# Mutating a nanobody against an AbiEii/AbiGii family toxin

The target is a nucleotidyl transferase of the AbiEii/AbiGii toxin family from an unclassified Mesotoga, possibly one domain of the full protein.

Target sequence: MIRPQEIEEKSGQLGVPISAIEKDYVQNWILKHLRAIDMVLKGGTGIRKVYFENYRFSDDLDFTLLDEVEIDELNEQITNAAERTQEESGISIINSGIKSNDNGYEATLSFQIKQRGVNRTKIKVDITKKSNEHVILPPSLKQIIHPYSDQLDYEVKVYPLEEIMAEKIRSLFQRTRPRDLYDIWKLWDKVDWSII

Starting nanobody (VHH) sequence: QVQLQESGGGLVQAGGSLRLSCAASERTLSDFTMGWFRQAPGREREFLAQIYLYGGKTYYAESVKDRTTISRDNAKNTVYLEMNNLNADDTGIYFCAATYTYSRRSPESYDYWGQGTQVTVSS

Predicted complex (target, then binder):
Amino acid sequence: MIRPQEIEEKSGQLGVPISAIEKDYVQNWILKHLRAIDMVLKGGTGIRKVYFENYRFSDDLDFTLLDEVEIDELNEQITNAAERTQEESGISIINSGIKSNDNGYEATLSFQIKQRGVNRTKIKVDITKKSNEHVILPPSLKQIIHPYSDQLDYEVKVYPLEEIMAEKIRSLFQRTRPRDLYDIWKLWDKVDWSII
Amino acid sequence: QVQLQESGGGLVQAGGSLRLSCAASERTLSDFTMGWFRQAPGREREFLAQIYLYGGKTYYAESVKDRTTISRDNAKNTVYLEMNNLNADDTGIYFCAATYTYSRRSPESYDYWGQGTQVTVSS
Repeated sequence: MIRPQEIEEKSGQLGVPISAIEKDYVQNWILKHLRAIDMVLKGGTGIRKVYFENYRFSDDLDFTLLDEVEIDELNEQITNAAERTQEESGISIINSGIKSNDNGYEATLSFQIKQRGVNRTKIKVDITKKSNEHVILPPSLKQIIHPYSDQLDYEVKVYPLEEIMAEKIRSLFQRTRPRDLYDIWKLWDKVDWSII
Repeated sequence: QVQLQESGGGLVQAGGSLRLSCAASERTLSDFTMGWFRQAPGREREFLAQIYLYGGKTYYAESVKDRTTISRDNAKNTVYLEMNNLNADDTGIYFCAATYTYSRRSPESYDYWGQGTQVTVSS
């Protein structure tokens, strides 16, 4: 685990709260072990973690589950990911629970960086069942962007930028979120619209 | 990235046994799902056995499960395939494979492959 001073320095350099840097850092570590689950990274953290280093911070990890798995087994796999993350990184992180929703599952991970206090910070993990997705393009393995001193290197399955953007456009027909409009505007020139 | 090296192949008499080893030089194998596959000449790669990452749950192809064991020795960072009661149909190149996930039991679900080791079963 990196020193708390590095987190503080990045917070100052980037003009964002310490909690945003902590969450960004912990997301990279838990993602290393969440990739053991047969699922594909997407959403705002998908953009930031593998495509653009300086992209906006995103709070949630979003995935599409590729395989049929019961909720109890999925919850065990998420718990194993939290335990392996703690063993390898030293970050205190636990699985705080999982629940079903209309599109799949929502899990909550709770972490604490011991040098900063006693309160735990939550990371929401949104997992959509493949049967509820309109994905056309295949995922690929992409190298994680880890701009921290502990040199964490791994690949994760992620959808192409075009698929992430297509999902954001489809979401606009249901409701408009400012983040989806921002992402569509920011990345407009980065995608091949002929295949969307 | 992980590099895999199989060993323990060679000539075996029919009715005999084999024990193949698969080692990696750079990464802890318990962080991977490990699989054994084989390929007879002119045939597709065939799944034999799998051991999941972490808890070590095992799965076997129906055709070989009565005589096959996959195991992992974390202290040696090595995965083993043991097969008993060999016959001529067991001749082929045996591959070790690895992936990060609780993978499906097919070749396309594995990311890393060894070069293979030849096993030949004689009379």

Residues are numbered sequentially along each chain, not by an antibody scheme. All structures, and all gains, losses and ties in binding, are computed rather than measured.

The site combines helical target residues, including His33, Arg35, Ala36 and Arg84, with loop residue Asp38 and strand residue Leu141. The binder's CDR3 lies over Arg35, Ala36 and Asp38, while its CDR1 and CDR2 meet Arg84. Each step mutates the template, meaning the best design so far.

## Step 1: p.Tyr102Leu + p.Asp111Phe

In CDR3, Tyr102 shares a backbone hydrogen bond with target Ala36, rests against Ala36 and Gln77, and hydrogen-bonds to Asn80. Asp111 only grazes target Leu141. Of the template and this variant, the better predicted binder is the template, which stays. The variant cannot be placed reliably on the target. Losing the tyrosine's contacts may be the cause, but the two mutations are not separated.

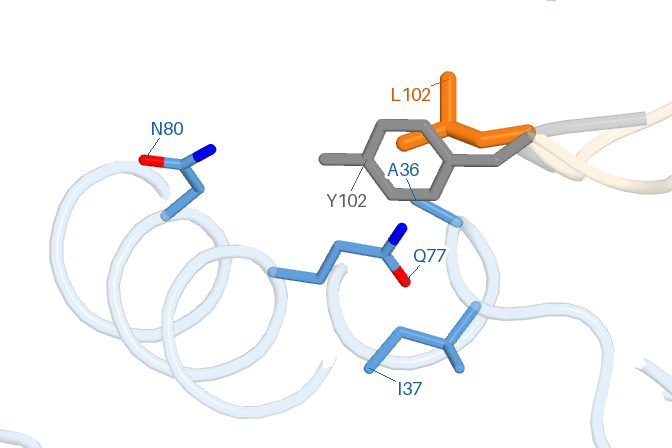
The p.Tyr102Leu mutation near target Ala36, Gln77 and Asn80, with the old side chain gray, the new one orange and target residues blue. Here and below, any dashes link polar atoms that lie close in one sampled model; the text follows the consensus of the predictions, so the two can differ.

## Step 2: p.Thr101Leu

Thr101 in CDR3 sits against target Ala36. The mutation favors binding in the model and is carried forward. Leu101 keeps that contact and also reaches target Asp38, so a longer nonpolar side chain probably covers this surface better. Elsewhere, binder Tyr52 gains a hydrogen bond to target Glu73, and binder Tyr100 leaves target Arg35.

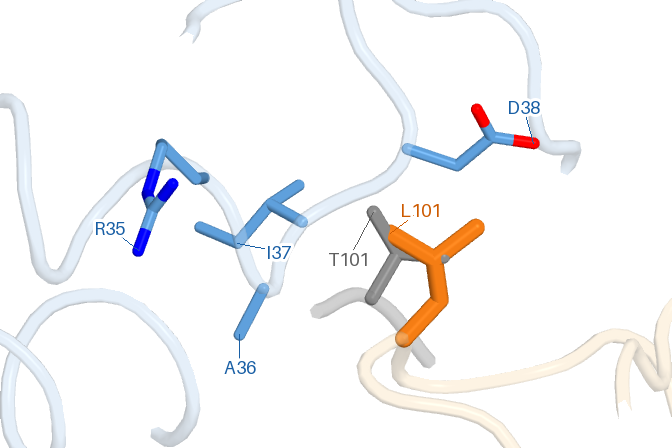
The p.Thr101Leu mutation beside target Arg35, Ala36, Ile37 and Asp38.

## Step 3: p.Arg104Lys + p.Asp111Phe

In this template's CDR3, Arg104 lies against target Asp67 and forms a salt bridge with it, while Asp111 has no lasting contact. When both mutations are introduced, predicted binding is greatly improved, and the variant becomes the template.

Lys104 keeps the salt bridge, and Phe111 settles onto target Leu141 and Lys157. A ring covering a leucine and a lysine's hydrocarbon stem is a plausible gain, though neither mutation is tested alone. The binder also shifts: its Asp31 trades target Arg84 for Lys32 and nears the like-charged Glu88, and the Tyr52 hydrogen bond and Leu101's contact with Ala36 disappear.

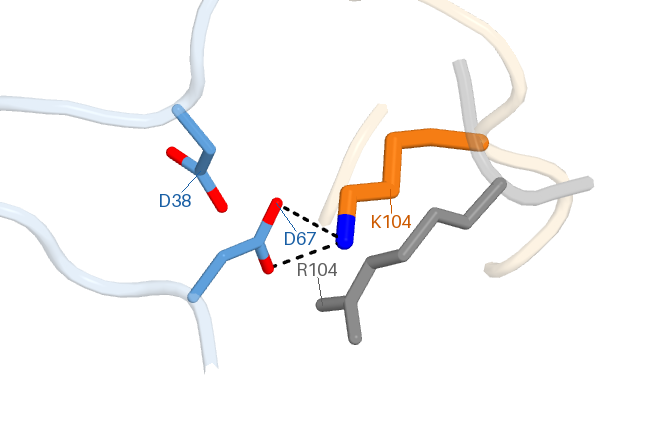
The p.Arg104Lys mutation near target Asp38 and Asp67, with the old binder laid onto the new pose.

## Step 4: p.Tyr54Asp + p.Tyr112Arg

Tyr54 in CDR2 leans on target Arg84. Tyr112 in CDR3 contacts target Leu141 and hydrogen-bonds to Glu155. The variant is predicted to bind far less tightly than the template and is dropped. Asp54 hardly reaches Arg84, and Arg112 forms a salt bridge with Glu155 but leaves Leu141. Although further salt bridges appear elsewhere, charge pairing seems a poor substitute for the surface these rings cover.

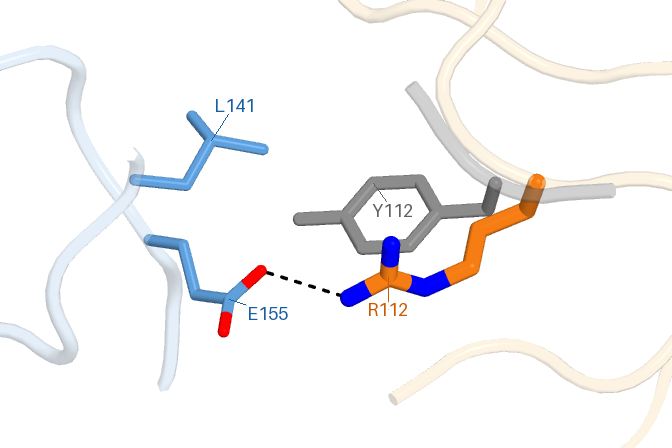
The p.Tyr112Arg mutation beside target Leu141 and Glu155.

## Step 5: p.Lys104Asn

Lys104 in CDR3 forms the salt bridge with target Asp67. The mutation leaves the nanobody a weaker predicted binder, so lysine stays. Asn104 holds no persistent contact, presumably because a short, neutral amide has neither the reach nor the charge for this acidic loop residue.

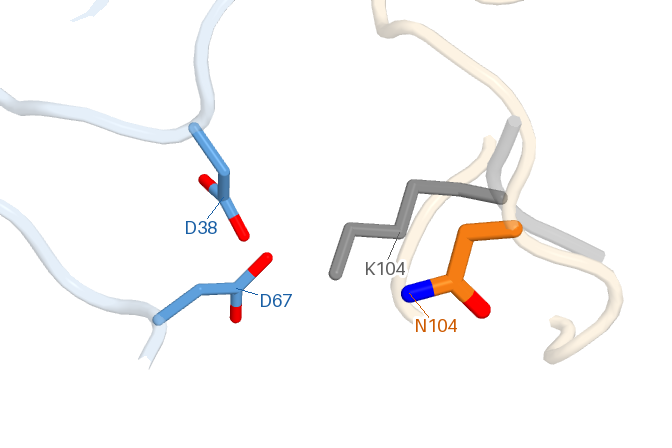
The p.Lys104Asn mutation near target Asp38 and Asp67.

## Step 6: p.Leu101Arg

Leu101 in CDR3 now rests on target Asp38. In this binder, arginine here sharply reduces modelled binding and is not kept. Arg101 gains a salt bridge with Asp38 and touches target Ala36 and Lys157, but that puts two positive charges close together. Binder Phe111 also loses target Leu141. Repulsion and the disturbed packing probably outweigh the new ion pair.

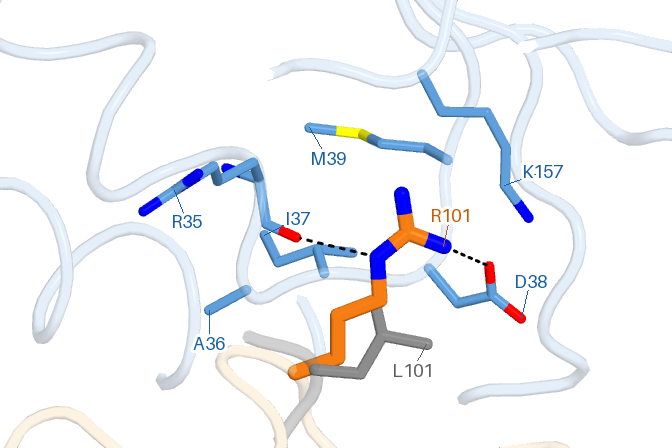
The p.Leu101Arg mutation among target Arg35, Ala36, Asp38 and Lys157.

## Step 7: p.Tyr100Phe + p.Tyr102Ile

In CDR3, Tyr100 contacts target Arg35 and Leu141 and hydrogen-bonds to the backbone of Lys157. Tyr102 touches target Ala36 and holds the backbone hydrogen bond to it. Between template and variant, the predictions prefer the variant, and both mutations are carried forward.

Phe100 keeps the ring contacts without the hydrogen bond, which suggests the hydroxyl is dispensable. Ile102 keeps both interactions with Ala36 and adds target Gln77, while binder Lys104 gains a salt bridge with target Asp38. The loop may sit more snugly, but the credit belongs to the pair.

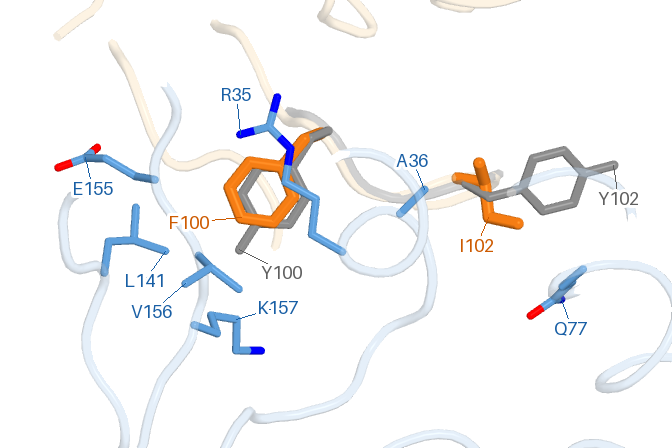
The p.Tyr100Phe + p.Tyr102Ile mutations with target Arg35, Ala36, Gln77, Leu141 and Lys157.

## Step 8: p.Leu101Lys + p.Tyr112Gly

Within CDR3, Leu101 touches target Asp38, and Tyr112 lies on target Leu141 and Glu155, hydrogen-bonding to the latter. Together the mutations strongly disfavor binding in the model, and the template stands. No dependable arrangement of the complex emerges. Either could be responsible, since lysine returns a positive charge to position 101 and glycine removes an entire ring.

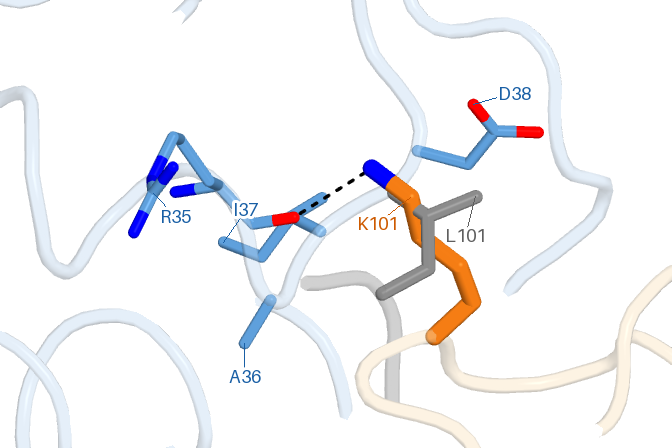
The p.Leu101Lys mutation beside target Arg35, Ala36, Ile37 and Asp38.

## Step 9: p.Asp31Leu

Asp31 in CDR1 forms a salt bridge with target Lys32 but sits close to the negatively charged Glu88. With leucine introduced, predicted binding is weakened, so aspartate stays. Leu31 merely brushes target Lys32, His33 and Glu88. The salt bridge is apparently worth more than relief from the nearby like charge.

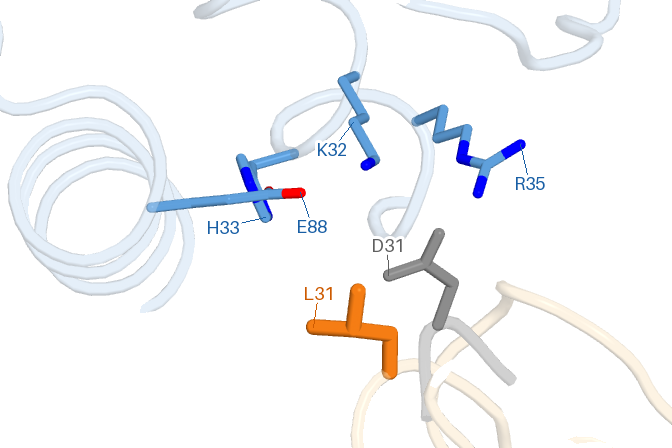
The p.Asp31Leu mutation near target Lys32, His33 and Glu88.

## Step 10: p.Phe100Leu

Phe100 in CDR3 spans target Arg35 and Leu141. The variant is expected to bind much less tightly than the template and is set aside. Its placement on the target is uncertain, so there are no new contacts to interpret. Because tyrosine and phenylalanine both fit here, the position likely needs a broad, flat ring and not just hydrophobicity.

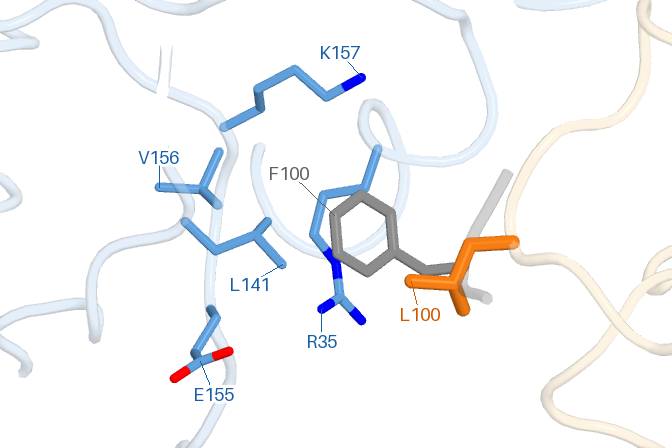
The p.Phe100Leu mutation with target Arg35, Leu141 and Lys157.

## Step 11: p.Asp31Ser + p.Phe111Arg

Asp31 in CDR1 pairs with target Lys32, and Phe111 in CDR3 covers target Leu141 and Lys157. The mutations make the nanobody a far weaker predicted binder and are discarded. The model finds no trustworthy binding position. Serine cannot form the salt bridge, and arginine would bring positive charge toward Lys157, so both may contribute.

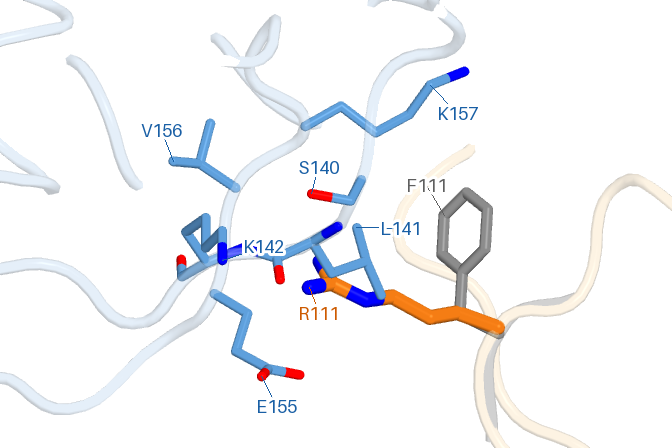
The p.Phe111Arg mutation near target Leu141 and Lys157, with the variant laid onto the earlier design's pose.

## Step 12: p.Ile102Tyr + p.Lys104Arg

These mutations restore two starting CDR3 residues. Ile102 touches target Ala36 and Gln77, and Lys104 forms salt bridges with target Asp38 and Asp67. In this binder, the pair reduces computed binding, and the template is unchanged. Arg104 reproduces the lysine's contacts, whereas Tyr102 retains only the backbone hydrogen bond to Ala36. That points to lost packing at position 102, without isolating it.

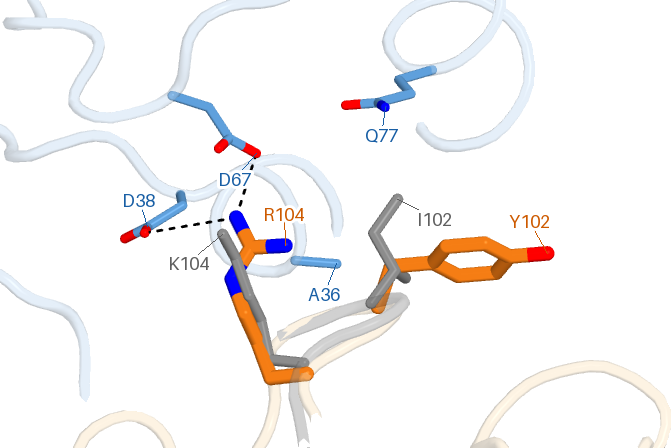
The p.Ile102Tyr + p.Lys104Arg mutations with target Ala36, Asp38, Asp67 and Gln77.

## Step 13: p.Asp31Glu + p.Tyr112Glu

Asp31 in CDR1 sits by target Lys32 and Glu88, and Tyr112 in CDR3 engages target Leu141 and Glu155. Of the two designs, the template is by far the better predicted binder and is retained. The variant has no well-defined bound position. Glu112 would replace a ring with a negative charge facing Glu155, a likely penalty, though the longer acid at position 31 may also matter.

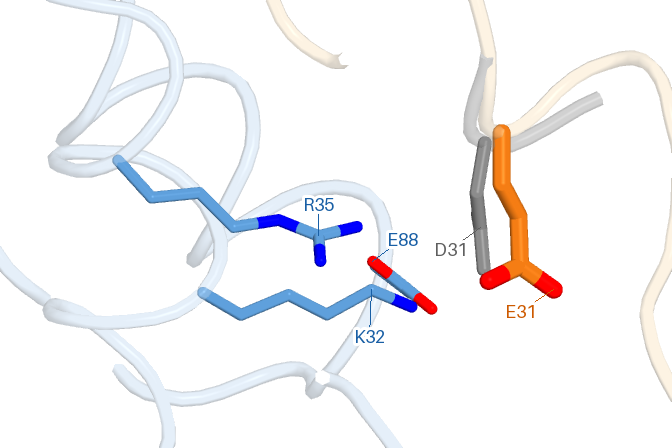
The p.Asp31Glu mutation near target Lys32, Arg35 and Glu88, with the variant laid onto the earlier design's pose.

## Step 14: p.Gly55Lys + p.Ser103Gly

Neither Gly55 in CDR2 nor Ser103 in CDR3 touches the target consistently. The pair favors binding in the model and enters the template. The new residues make no lasting contact either. Elsewhere, binder Asp31 returns from target Lys32 to Arg84, Tyr54 gains a hydrogen bond to target Glu87, and Ile102 leaves target Gln77. Altered loop shape could be involved, but the contacts do not clearly explain the gain.

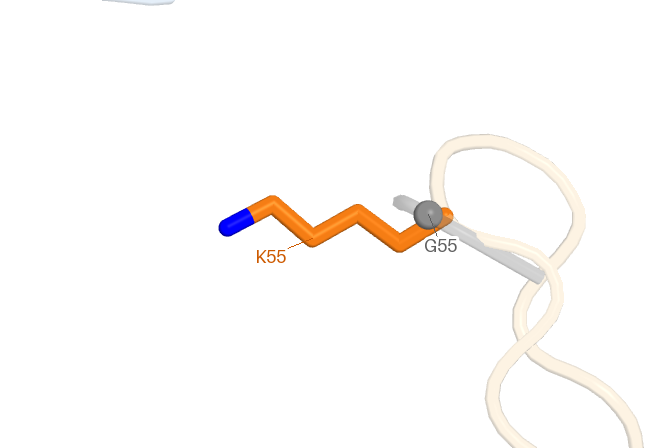
The p.Gly55Lys mutation, with no target residue close enough to be drawn.

## Step 15: p.Thr28Pro

Thr28 in CDR1 has no regular contact with the target. When proline is introduced, predicted binding is essentially unchanged, and the template stays. Pro28 is also out of contact, and the loop appears to tolerate its rigidity.

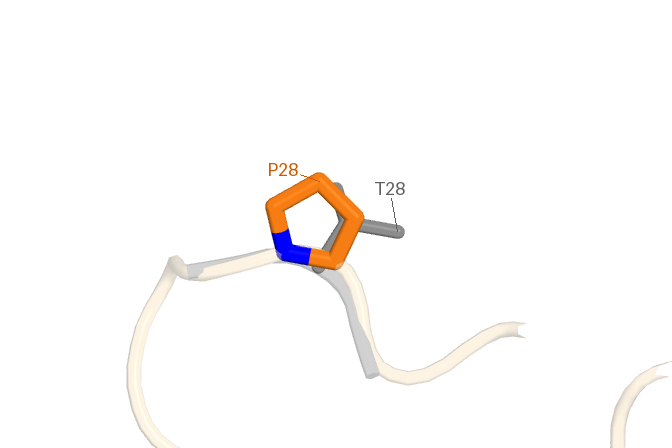
The p.Thr28Pro mutation, with no target residue near enough to show.

## Step 16: p.Met34Val

Met34 in CDR1 makes no sustained contact with the target. The variant is predicted to bind about as tightly as the template and is not carried forward. Val34 does not engage the target either, which probably explains the tie.

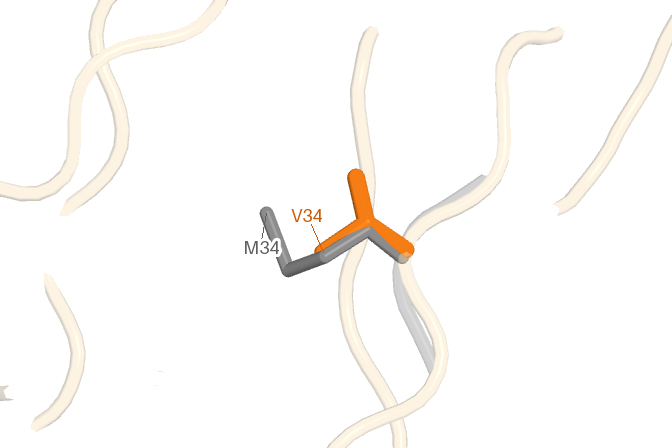
The p.Met34Val mutation, with no target residue within drawing range.

## The resulting design

The best design overall comes from step 14 and carries p.Gly55Lys + p.Tyr100Phe + p.Thr101Leu + p.Tyr102Ile + p.Ser103Gly + p.Arg104Lys + p.Asp111Phe. It is predicted to bind far better than the starting nanobody, with a confidently modelled interface.

Final sequence: QVQLQESGGGLVQAGGSLRLSCAASERTLSDFTMGWFRQAPGREREFLAQIYLYKGKTYYAESVKDRTTISRDNAKNTVYLEMNNLNADDTGIYFCAATFLIGKRSPESYFYWGQGTQVTVSS

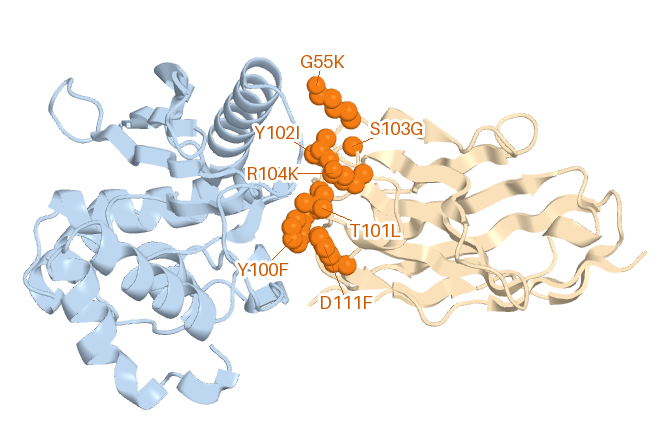
The whole final complex, with the target pale blue, the binder pale orange and side chains that differ from the start as orange spheres.

## What this target wants from a binder

The predictions favor an interface carried mainly by CDR3, with aromatic rings around target Leu141. Binder Phe100 also covers target Arg35, Phe111 covers Lys157, and Tyr112 hydrogen-bonds to Glu155. The evidence is most direct at position 100, since 111 and 112 change only alongside other positions.

They also favor leucine at binder position 101, against target Asp38, and a long, positive side chain at 104 for target Asp38 and Asp67. Position 102 holds a backbone hydrogen bond to target Ala36, and isoleucine is preferred there on the evidence of paired mutations. Outside CDR3, the favored design keeps Asp31 paired with a basic target residue and Tyr54 against target Arg84 and Glu87. Lys55 and Gly103 appear to help as a pair, indirectly.

The predictions argue against replacing the interface rings with small, aliphatic or charged side chains, putting a positive charge at 101, or removing the charge at 31 or 104. A new salt bridge is not enough by itself, as variants that gain one while losing packing on target Leu141 are predicted to bind far worse.